# Mutating a minibinder against a SnoaL-like protein

The target is a SnoaL-like domain-containing protein from Mycobacteriaceae. Its binding site combines an exposed strand, a largely hydrophobic surface of sheet and helix, and several arginines nearby. The starting binder, 84 residues long, meets it with its third strand, two helices and its tail.

Target: MTGLWSGRYRAEDVVSGDFVGHWPTRDVHGPAELQAVIDDVRRTFRDLQFVIDVGPLHDGDLVAGRWIGTGATRDGPVRYTGNDIIRIANGAIVEYWNGAARA

Starting binder: NVDEEEELPLYTVRVSFRRENGRTTVRIRIEPNGDVDDSPETERLYERAVDRAFDRLMDIAESLDDPALKIFLMMVGLFGAFIQ

A model of the two together, with the target as the first chain:
Amino acid sequence: MTGLWSGRYRAEDVVSGDFVGHWPTRDVHGPAELQAVIDDVRRTFRDLQFVIDVGPLHDGDLVAGRWIGTGATRDGPVRYTGNDIIRIANGAIVEYWNGAARA
Amino acid sequence: NVDEEEELPLYTVRVSFRRENGRTTVRIRIEPNGDVDDSPETERLYERAVDRAFDRLMDIAESLDDPALKIFLMMVGLFGAFIQ
């Protein structure tokens, strides 16, 4: 049943039309740009693991947490840590701060 | 805790979700279960497998009785965290 729409969890279904994502090197505006980022990341990894190390914590319209991630890529294994902040309004993610760093 | 395996055309998808001692661990593995090449059809089947894996992760997140964890998993599970 849910498999009929395998793309059900696309960016446009999760974030608002005026979404802004803040990555360390650039901002990402709107669901279409975010979806392009997601698509690139998803194709990179065949073996992906992450652990939520701190939180998530929730206060008002904000959710924050720390994660540790590892993955297998074409160029070998990679490891990242991240401290992320997410703002929610009207049931959608409206803003995101990505604090990822290569470890 | 969840450990799921699904065999699709050309690829097997494994998704695990564990929550122990207040820590949450997620793993996604996509492995060939047949001959792979550089053809457009093989690439299409890989993309289908990727979509299915992340759909399962989002379904798991939707089933959680922890709104903050659900939201965090939705964003981290989309995996924009690695790209910049």
């Amino acid at each position: 049943m849910t498999g009929l729409w395998s793309g059900r969890y696309r960016a446009e279904d999760v974030v608002s039309g005026d979404f802004v994502g803040h990555w360390p090197t650039r901002d990402v505006h709107g669901p279409a740009e975010l979806q392009a980022v997601i698509d690139d990341v998803r194709r990179t990894f065949r073996d992906l693991q992450f652990v939520i190390d701190v939180g998530p914590l929730h206060d008002g319209d904000l959710v924050a947490g720390r994660w540790i991630g590892t993955g297998a890529t074409r160029d070998g294994p990679v490891r990242y840590t991240g401290n992320d902040i997410i703002r929610i309004a009207n049931g959608a993610i409206v803003e995101y701060w990505n604090g990822a760093a290569r470890a | 805790n969840v450990d799921e395996e699904e065999e699709l055309p050309l690829y097997t998808v494994r998704v695990s979700f564990r929550r122990e001692n207040g820590r949450t661990t997620v793993r996604i593995r996509i492995e060939p279960n047949g001959d792979v090449d550089d053809s457009p059809e093989t690439e299409r089947l890989y993309e289908r497998a990727v979509d299915r894996a992340f759909d399962r992760l989002m379904d798991i997140a939707e089933s959680l009785d922890d709104p903050a964890l659900k939201i965090f998993l939705m964003m981290v599970g989309l995996f924009g965290a690695f790209i910049q």

All structures and binding effects here are computed rather than measured, and may be mistaken. Each trial mutates the template, meaning the best design so far, and is compared with it. Mutated residues always belong to the binder.

## Trial 1: R27→S and I30→K

Q: In strand 3, R27 forms a salt bridge with target D47, and I30 pairs its backbone with target R46. Do R27→S and I30→K tend to improve or spoil binding?

A: They are predicted to do neither, so the template stays. S27 gives up the salt bridge, while K30 rests against target R46 and hydrogen-bonds to the backbone of target F45. The bridge may be dispensable, or its loss offset.

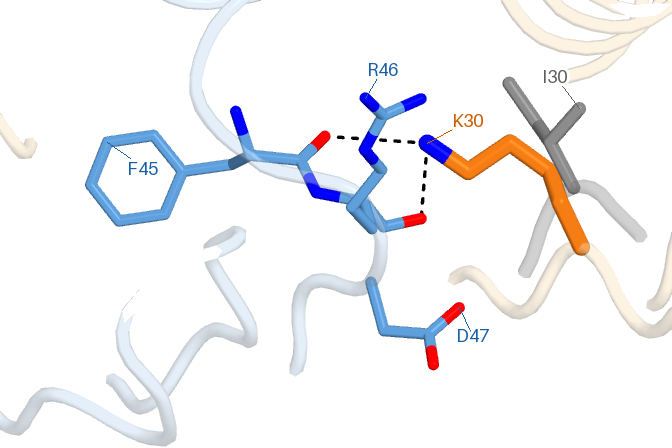
I30→K beside target F45, R46 and D47, with the old side chain gray, the new one orange and target residues blue. The close-ups each come from a single predicted structure, whose polar contacts are dashed; the text goes by what most predictions agree on, which may be fewer bonds.

## Trial 2: L69→I and F72→L

Q: In helix 2, L69 touches target P56, and F72 nestles among target I52, P56, V63, A64, G65, W67 and D84. Do L69→I and F72→L improve or worsen binding?

A: They worsen predicted binding and are dropped. I69 still meets P56, but L72 reaches only I52 and P56. Leucine probably underfills the space the ring occupies, though neither mutation is tested alone.

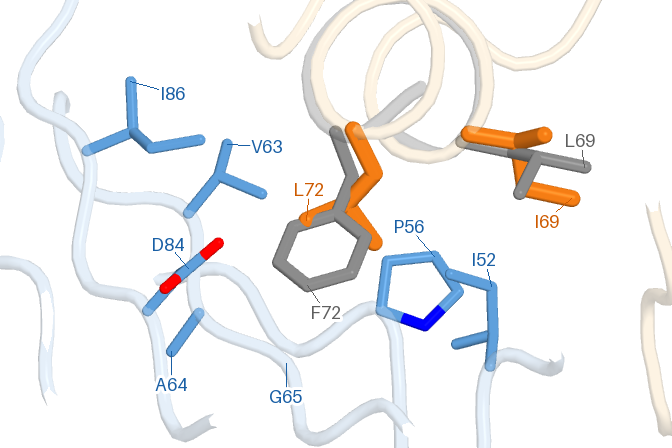
F72→L and L69→I with target I52, P56, V63 and G65.

## Trial 3: F54→R and M58→E

Q: In helix 1, F54 lies against target R42 and M58 against target Y9. With F54→R and M58→E, would binding suffer?

A: Yes, it is expected to suffer, and the template stays. The binder shifts position, with E58 forming a salt bridge to target R8 and hydrogen bonds to target G3, L4 and S6. R54 puts a positive charge beside target R42, and repulsion plus lost hydrophobic contact may outweigh the new bonds.

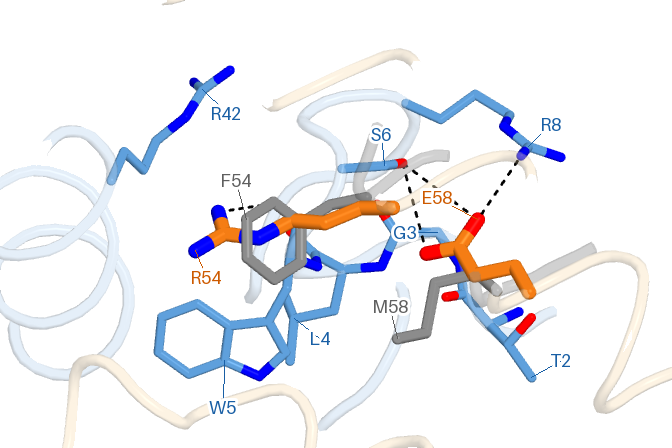
M58→E and F54→R with target G3, L4, S6, R8 and R42.

## Trial 4: T24→V and M74→K

Q: T24, in strand 3, meets target I52 through backbone and side chain, while M74, in helix 2, only grazes target V14. Would the variant with T24→V and M74→K be preferred over the template?

A: Yes, it is predicted to bind better and becomes the template. V24 keeps the same contacts, and K74 has no lasting target partner. Replacing threonine's hydroxyl with a methyl plausibly suits the nonpolar I52, but either mutation could be responsible.

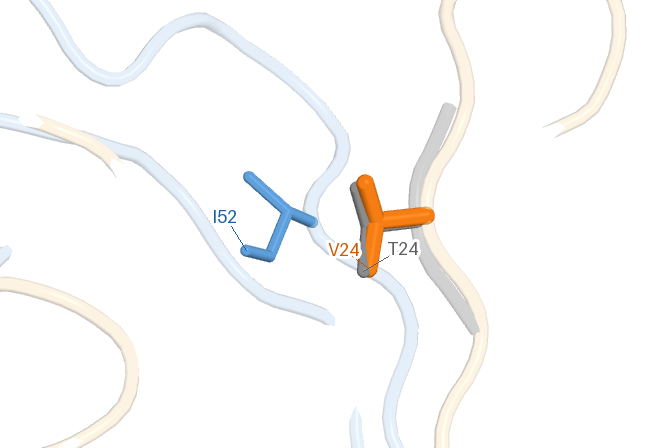
T24→V beside target I52.

## Trial 5: V36→E

Q: V36 sits in a loop, with no consistent hold on the target. Would V36→E count as affinity-maturing?

A: Yes, predicted affinity rises, and E36 joins the template. The glutamate forms a salt bridge with target R46, which likely explains the gain. Elsewhere, binder M75 now touches target F19, and binder F79 touches target W23.

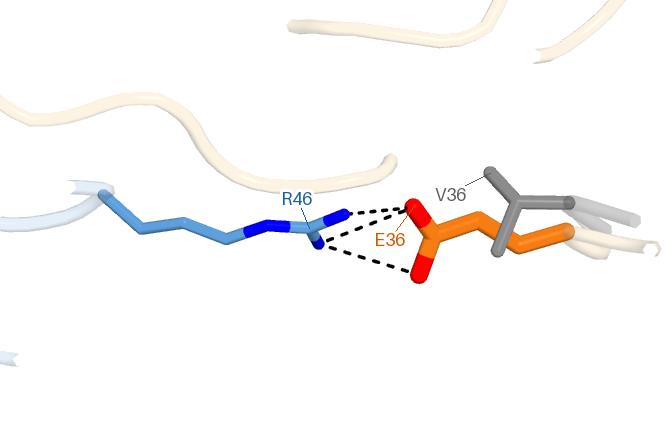
V36→E beside target R46.

## Trial 6: G77→M and F82→Y

Q: G77, in helix 2, brushes target F50, and F82, in the tail, sits among target F45, L48, G69, T70 and Y80. Should I expect G77→M and F82→Y to leave binding intact or change it?

A: Expect them to leave it intact; neither is kept. M77 still only skims F50. Y82 moves over to target W23, V37 and V41 and hydrogen-bonds to target R26, apparently trading one set of partners for a comparable one.

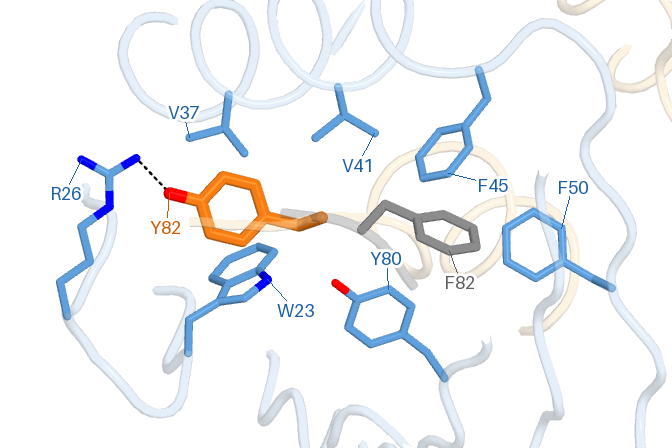
F82→Y with target W23, R26, V37, V41, F45 and Y80.

## Trial 7: V24→A and I30→M

Q: In strand 3, V24 leans on target I52, and I30 bonds to the backbone of target R46. Do V24→A and I30→M tend to help or harm binding?

A: In the model they seem to do neither, and the template stays. A24 loses side-chain contact with I52, while M30 gains it with R46. Both backbone bonds survive, suggesting that strand pairing matters more than these side chains.

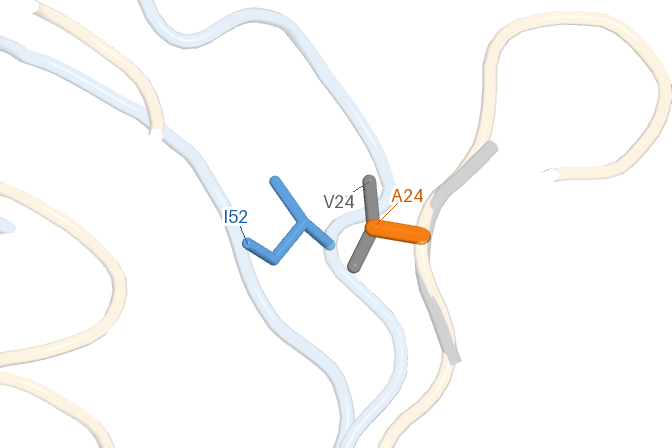
V24→A beside target I52.

## Trial 8: F54→W and M75→Y

Q: F54 touches target R42 and L48, while M75, in helix 2, fits among target F19, I86, I93 and Y96. Do F54→W and M75→Y improve or worsen binding?

A: Neither; the prediction is neutral, and they are set aside. W54 and Y75 keep the same partners, so the added bulk seems tolerated without offering anything new.

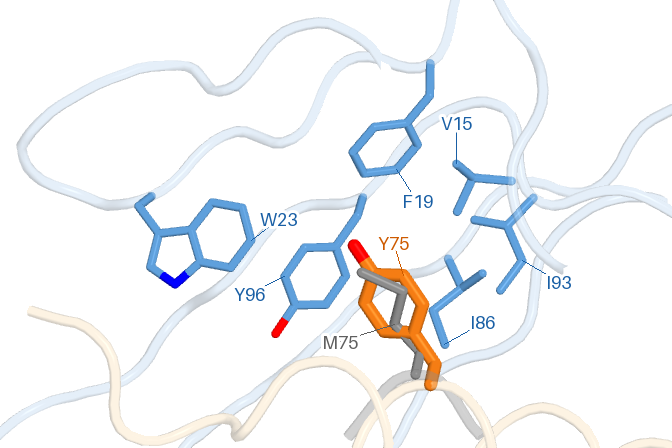
M75→Y with target F19, I86, I93 and Y96.

## Trial 9: V76→I and I83→Y

Q: V76, in helix 2, contacts target F50 and W67, and I83, in the tail, contacts target W23 and V37. With V76→I and I83→Y, would binding suffer?

A: No, it is predicted to hold steady, leaving the template unchanged. I76 exchanges F50 for target D84 and Y96. Y83 adds target V41 and a hydrogen bond to target R26. Binder E47 and F79 lose contacts, which may cancel these gains.

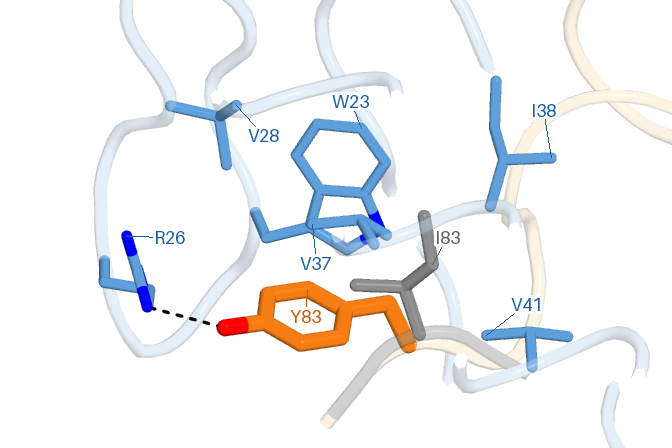
I83→Y with target W23, R26, V37 and V41.

## Trial 10: M75→W

Q: The flexible M75 occupies the pocket lined by target F19, I86, I93 and Y96. Would the M75→W variant be preferred over the template?

A: No, the template is predicted to bind better and stays. W75 additionally reaches target W23 and L34, but binder A68 loses target P56, F72 loses target A64, and D55 loses its hydrogen bond to the backbone of target R8. Since tyrosine is tolerated in trial 8, the larger indole probably exceeds the available room and unsettles the fit.

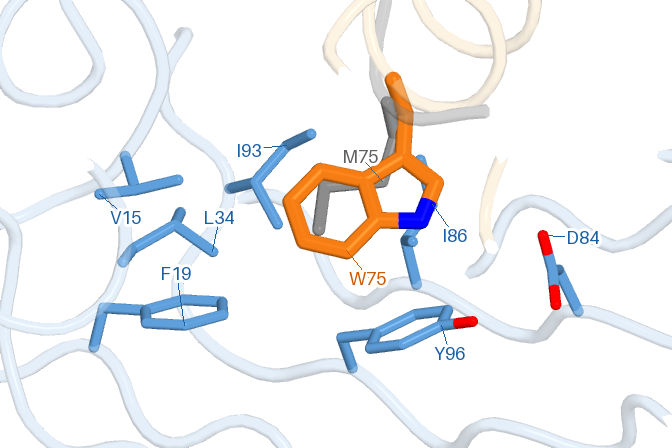
M75→W with target F19, L34, I86, I93 and Y96.

## Trial 11: V26→I and G77→F

Q: V26, in strand 3, pairs with and rests on target F50, which G77 scarcely reaches. Would V26→I and G77→F mature affinity?

A: No, computed affinity stays flat, and neither is kept. I26 reproduces valine's contacts, while F77 merely grazes target R42. The ring apparently finds no snug place to sit.

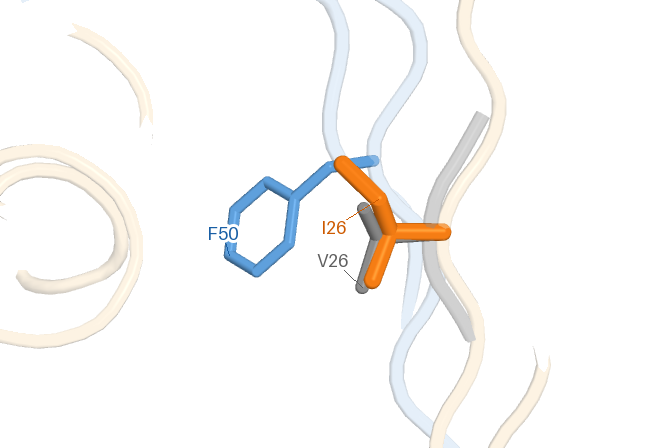
V26→I beside target F50.

## Trial 12: F54→L and L69→M

Q: F54 lies against target R42 and L48, and L69 against target P56. Should I expect F54→L and L69→M to leave binding intact or change it?

A: Expect a change for the worse, so the template stays. M69 adds target I52, but L54 leaves R42 and L48 for target F45. Aromatic rings can lie favorably against arginine, so losing this one may be the cost, although L69→M could also contribute.

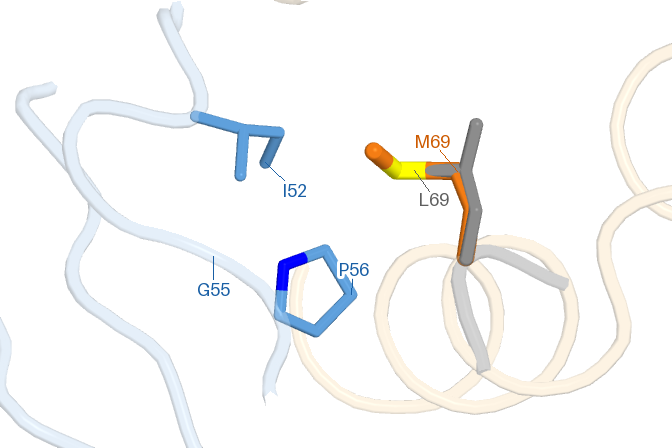
L69→M with target I52, G55 and P56.

## Trial 13: F54→Y and G77→V

Q: F54 contacts target R42 and L48, and G77 has no side chain to offer nearby target F50. Do F54→Y and G77→V tend to improve or spoil binding?

A: They tend to improve it in the prediction, and both enter the template. Y54 keeps a ring against R42 but leaves L48, and V77 now sits against F50. Compact valine may fill a gap that methionine and phenylalanine miss, though the mutations cannot be credited separately.

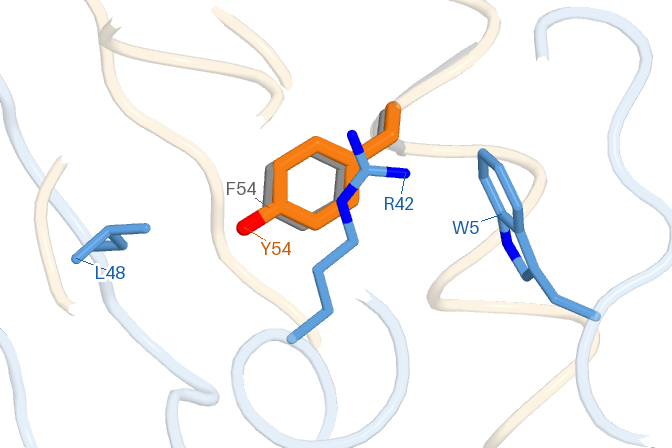
F54→Y with target W5, R42 and L48.

## Trial 14: I71→D and M75→I

Q: In helix 2, I71 touches target V63, I86, I88 and I93, and M75 touches target F19, I86, I93 and Y96. Do I71→D and M75→I improve or worsen binding?

A: Neither; they look neutral in the model and are not kept. D71 retains only I88, and I75 loses F19. The contacts do not explain why a charge beside this hydrophobic patch is tolerated.

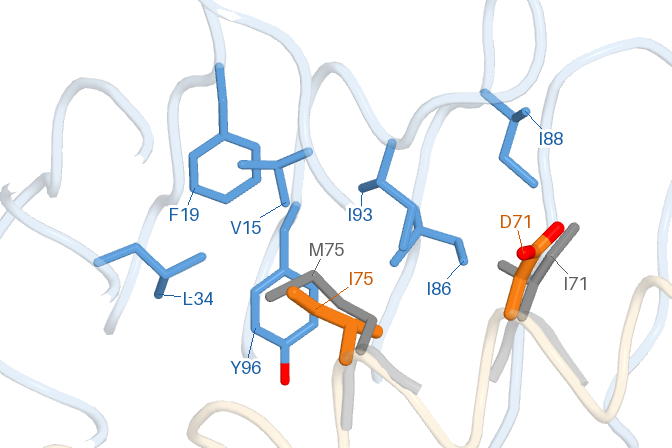
M75→I and I71→D with target F19, I86, I88, I93 and Y96.

## Trial 15: Y46→F and I71→D

Q: Y46, in helix 1, lies along target R43 and R46 and hydrogen-bonds to the R43 backbone, while I71 covers the hydrophobic patch around target I88. With Y46→F and I71→D, would binding suffer?

A: No, it is expected to hold steady, and the template stays. F46 loses the hydrogen bond but keeps both arginines, and D71 again touches only I88. The wider contacts of I71 appear dispensable.

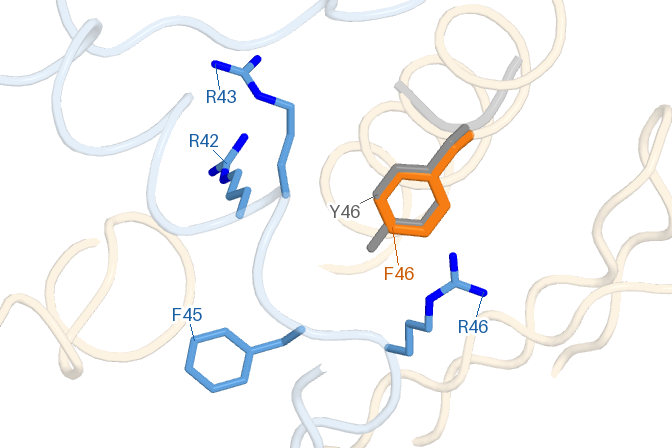
Y46→F with target R42, R43, F45 and R46.

## Trial 16: Y46→F

Q: Y46 offers its ring to target R43 and R46, and its hydroxyl to the R43 backbone. Would a variant with only Y46→F be preferred over the template?

A: No, neither is predicted to bind better, so Y46 stays. F46 preserves the ring contacts, indicating that the hydroxyl adds little.

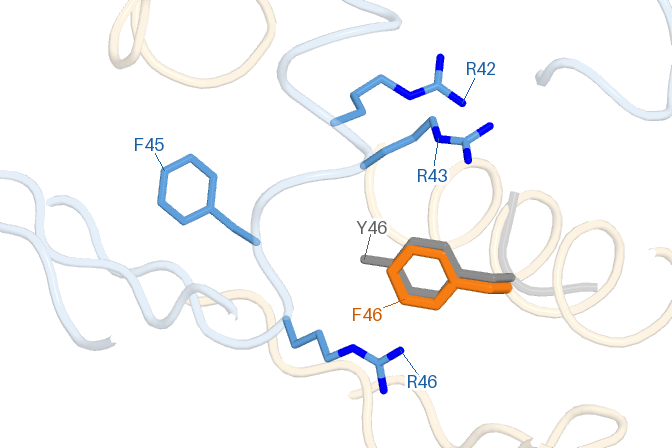
Y46→F alone, with target R42, R43, F45 and R46.

## The resulting design

The best design is the template from trial 13, carrying T24→V, V36→E, F54→Y, M74→K and G77→V. It is predicted to bind far better than the starting binder, with a confidently modelled interface.

Final binder: NVDEEEELPLYTVRVSFRRENGRVTVRIRIEPNGDEDDSPETERLYERAVDRAYDRLMDIAESLDDPALKIFLKMVVLFGAFIQ

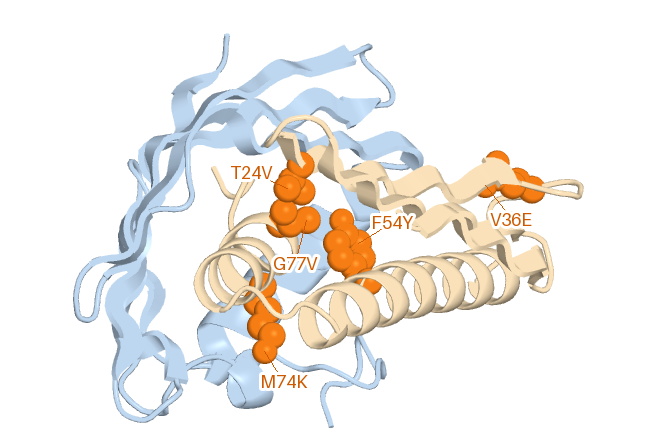
The whole final complex, with the target pale blue, the binder pale orange and side chains that differ from the start as orange spheres.

## What this target wants

The predictions favor a binder strand whose positions 24, 26, 28 and 30 pair with the backbone of target I52, F50, L48 and R46, with some freedom in the side chains. Near the target's arginines, they favor glutamate at binder 36 for R46 and aromatic rings at binder 46 and 54 for R43 and R42.

In helix 2, they favor phenylalanine at 72, a hydrophobic residue smaller than tryptophan at 75, and valine at 77 against target F50, seen together with Y54. The tail's hydrophobic 82 and 83 also accept tyrosine, without a predicted gain.

They disfavor tryptophan at 75 and, on evidence from paired mutations only, leucine at 72, arginine or leucine at 54, glutamate at 58, and replacing L69. Extra contacts alone do not ensure better predicted binding.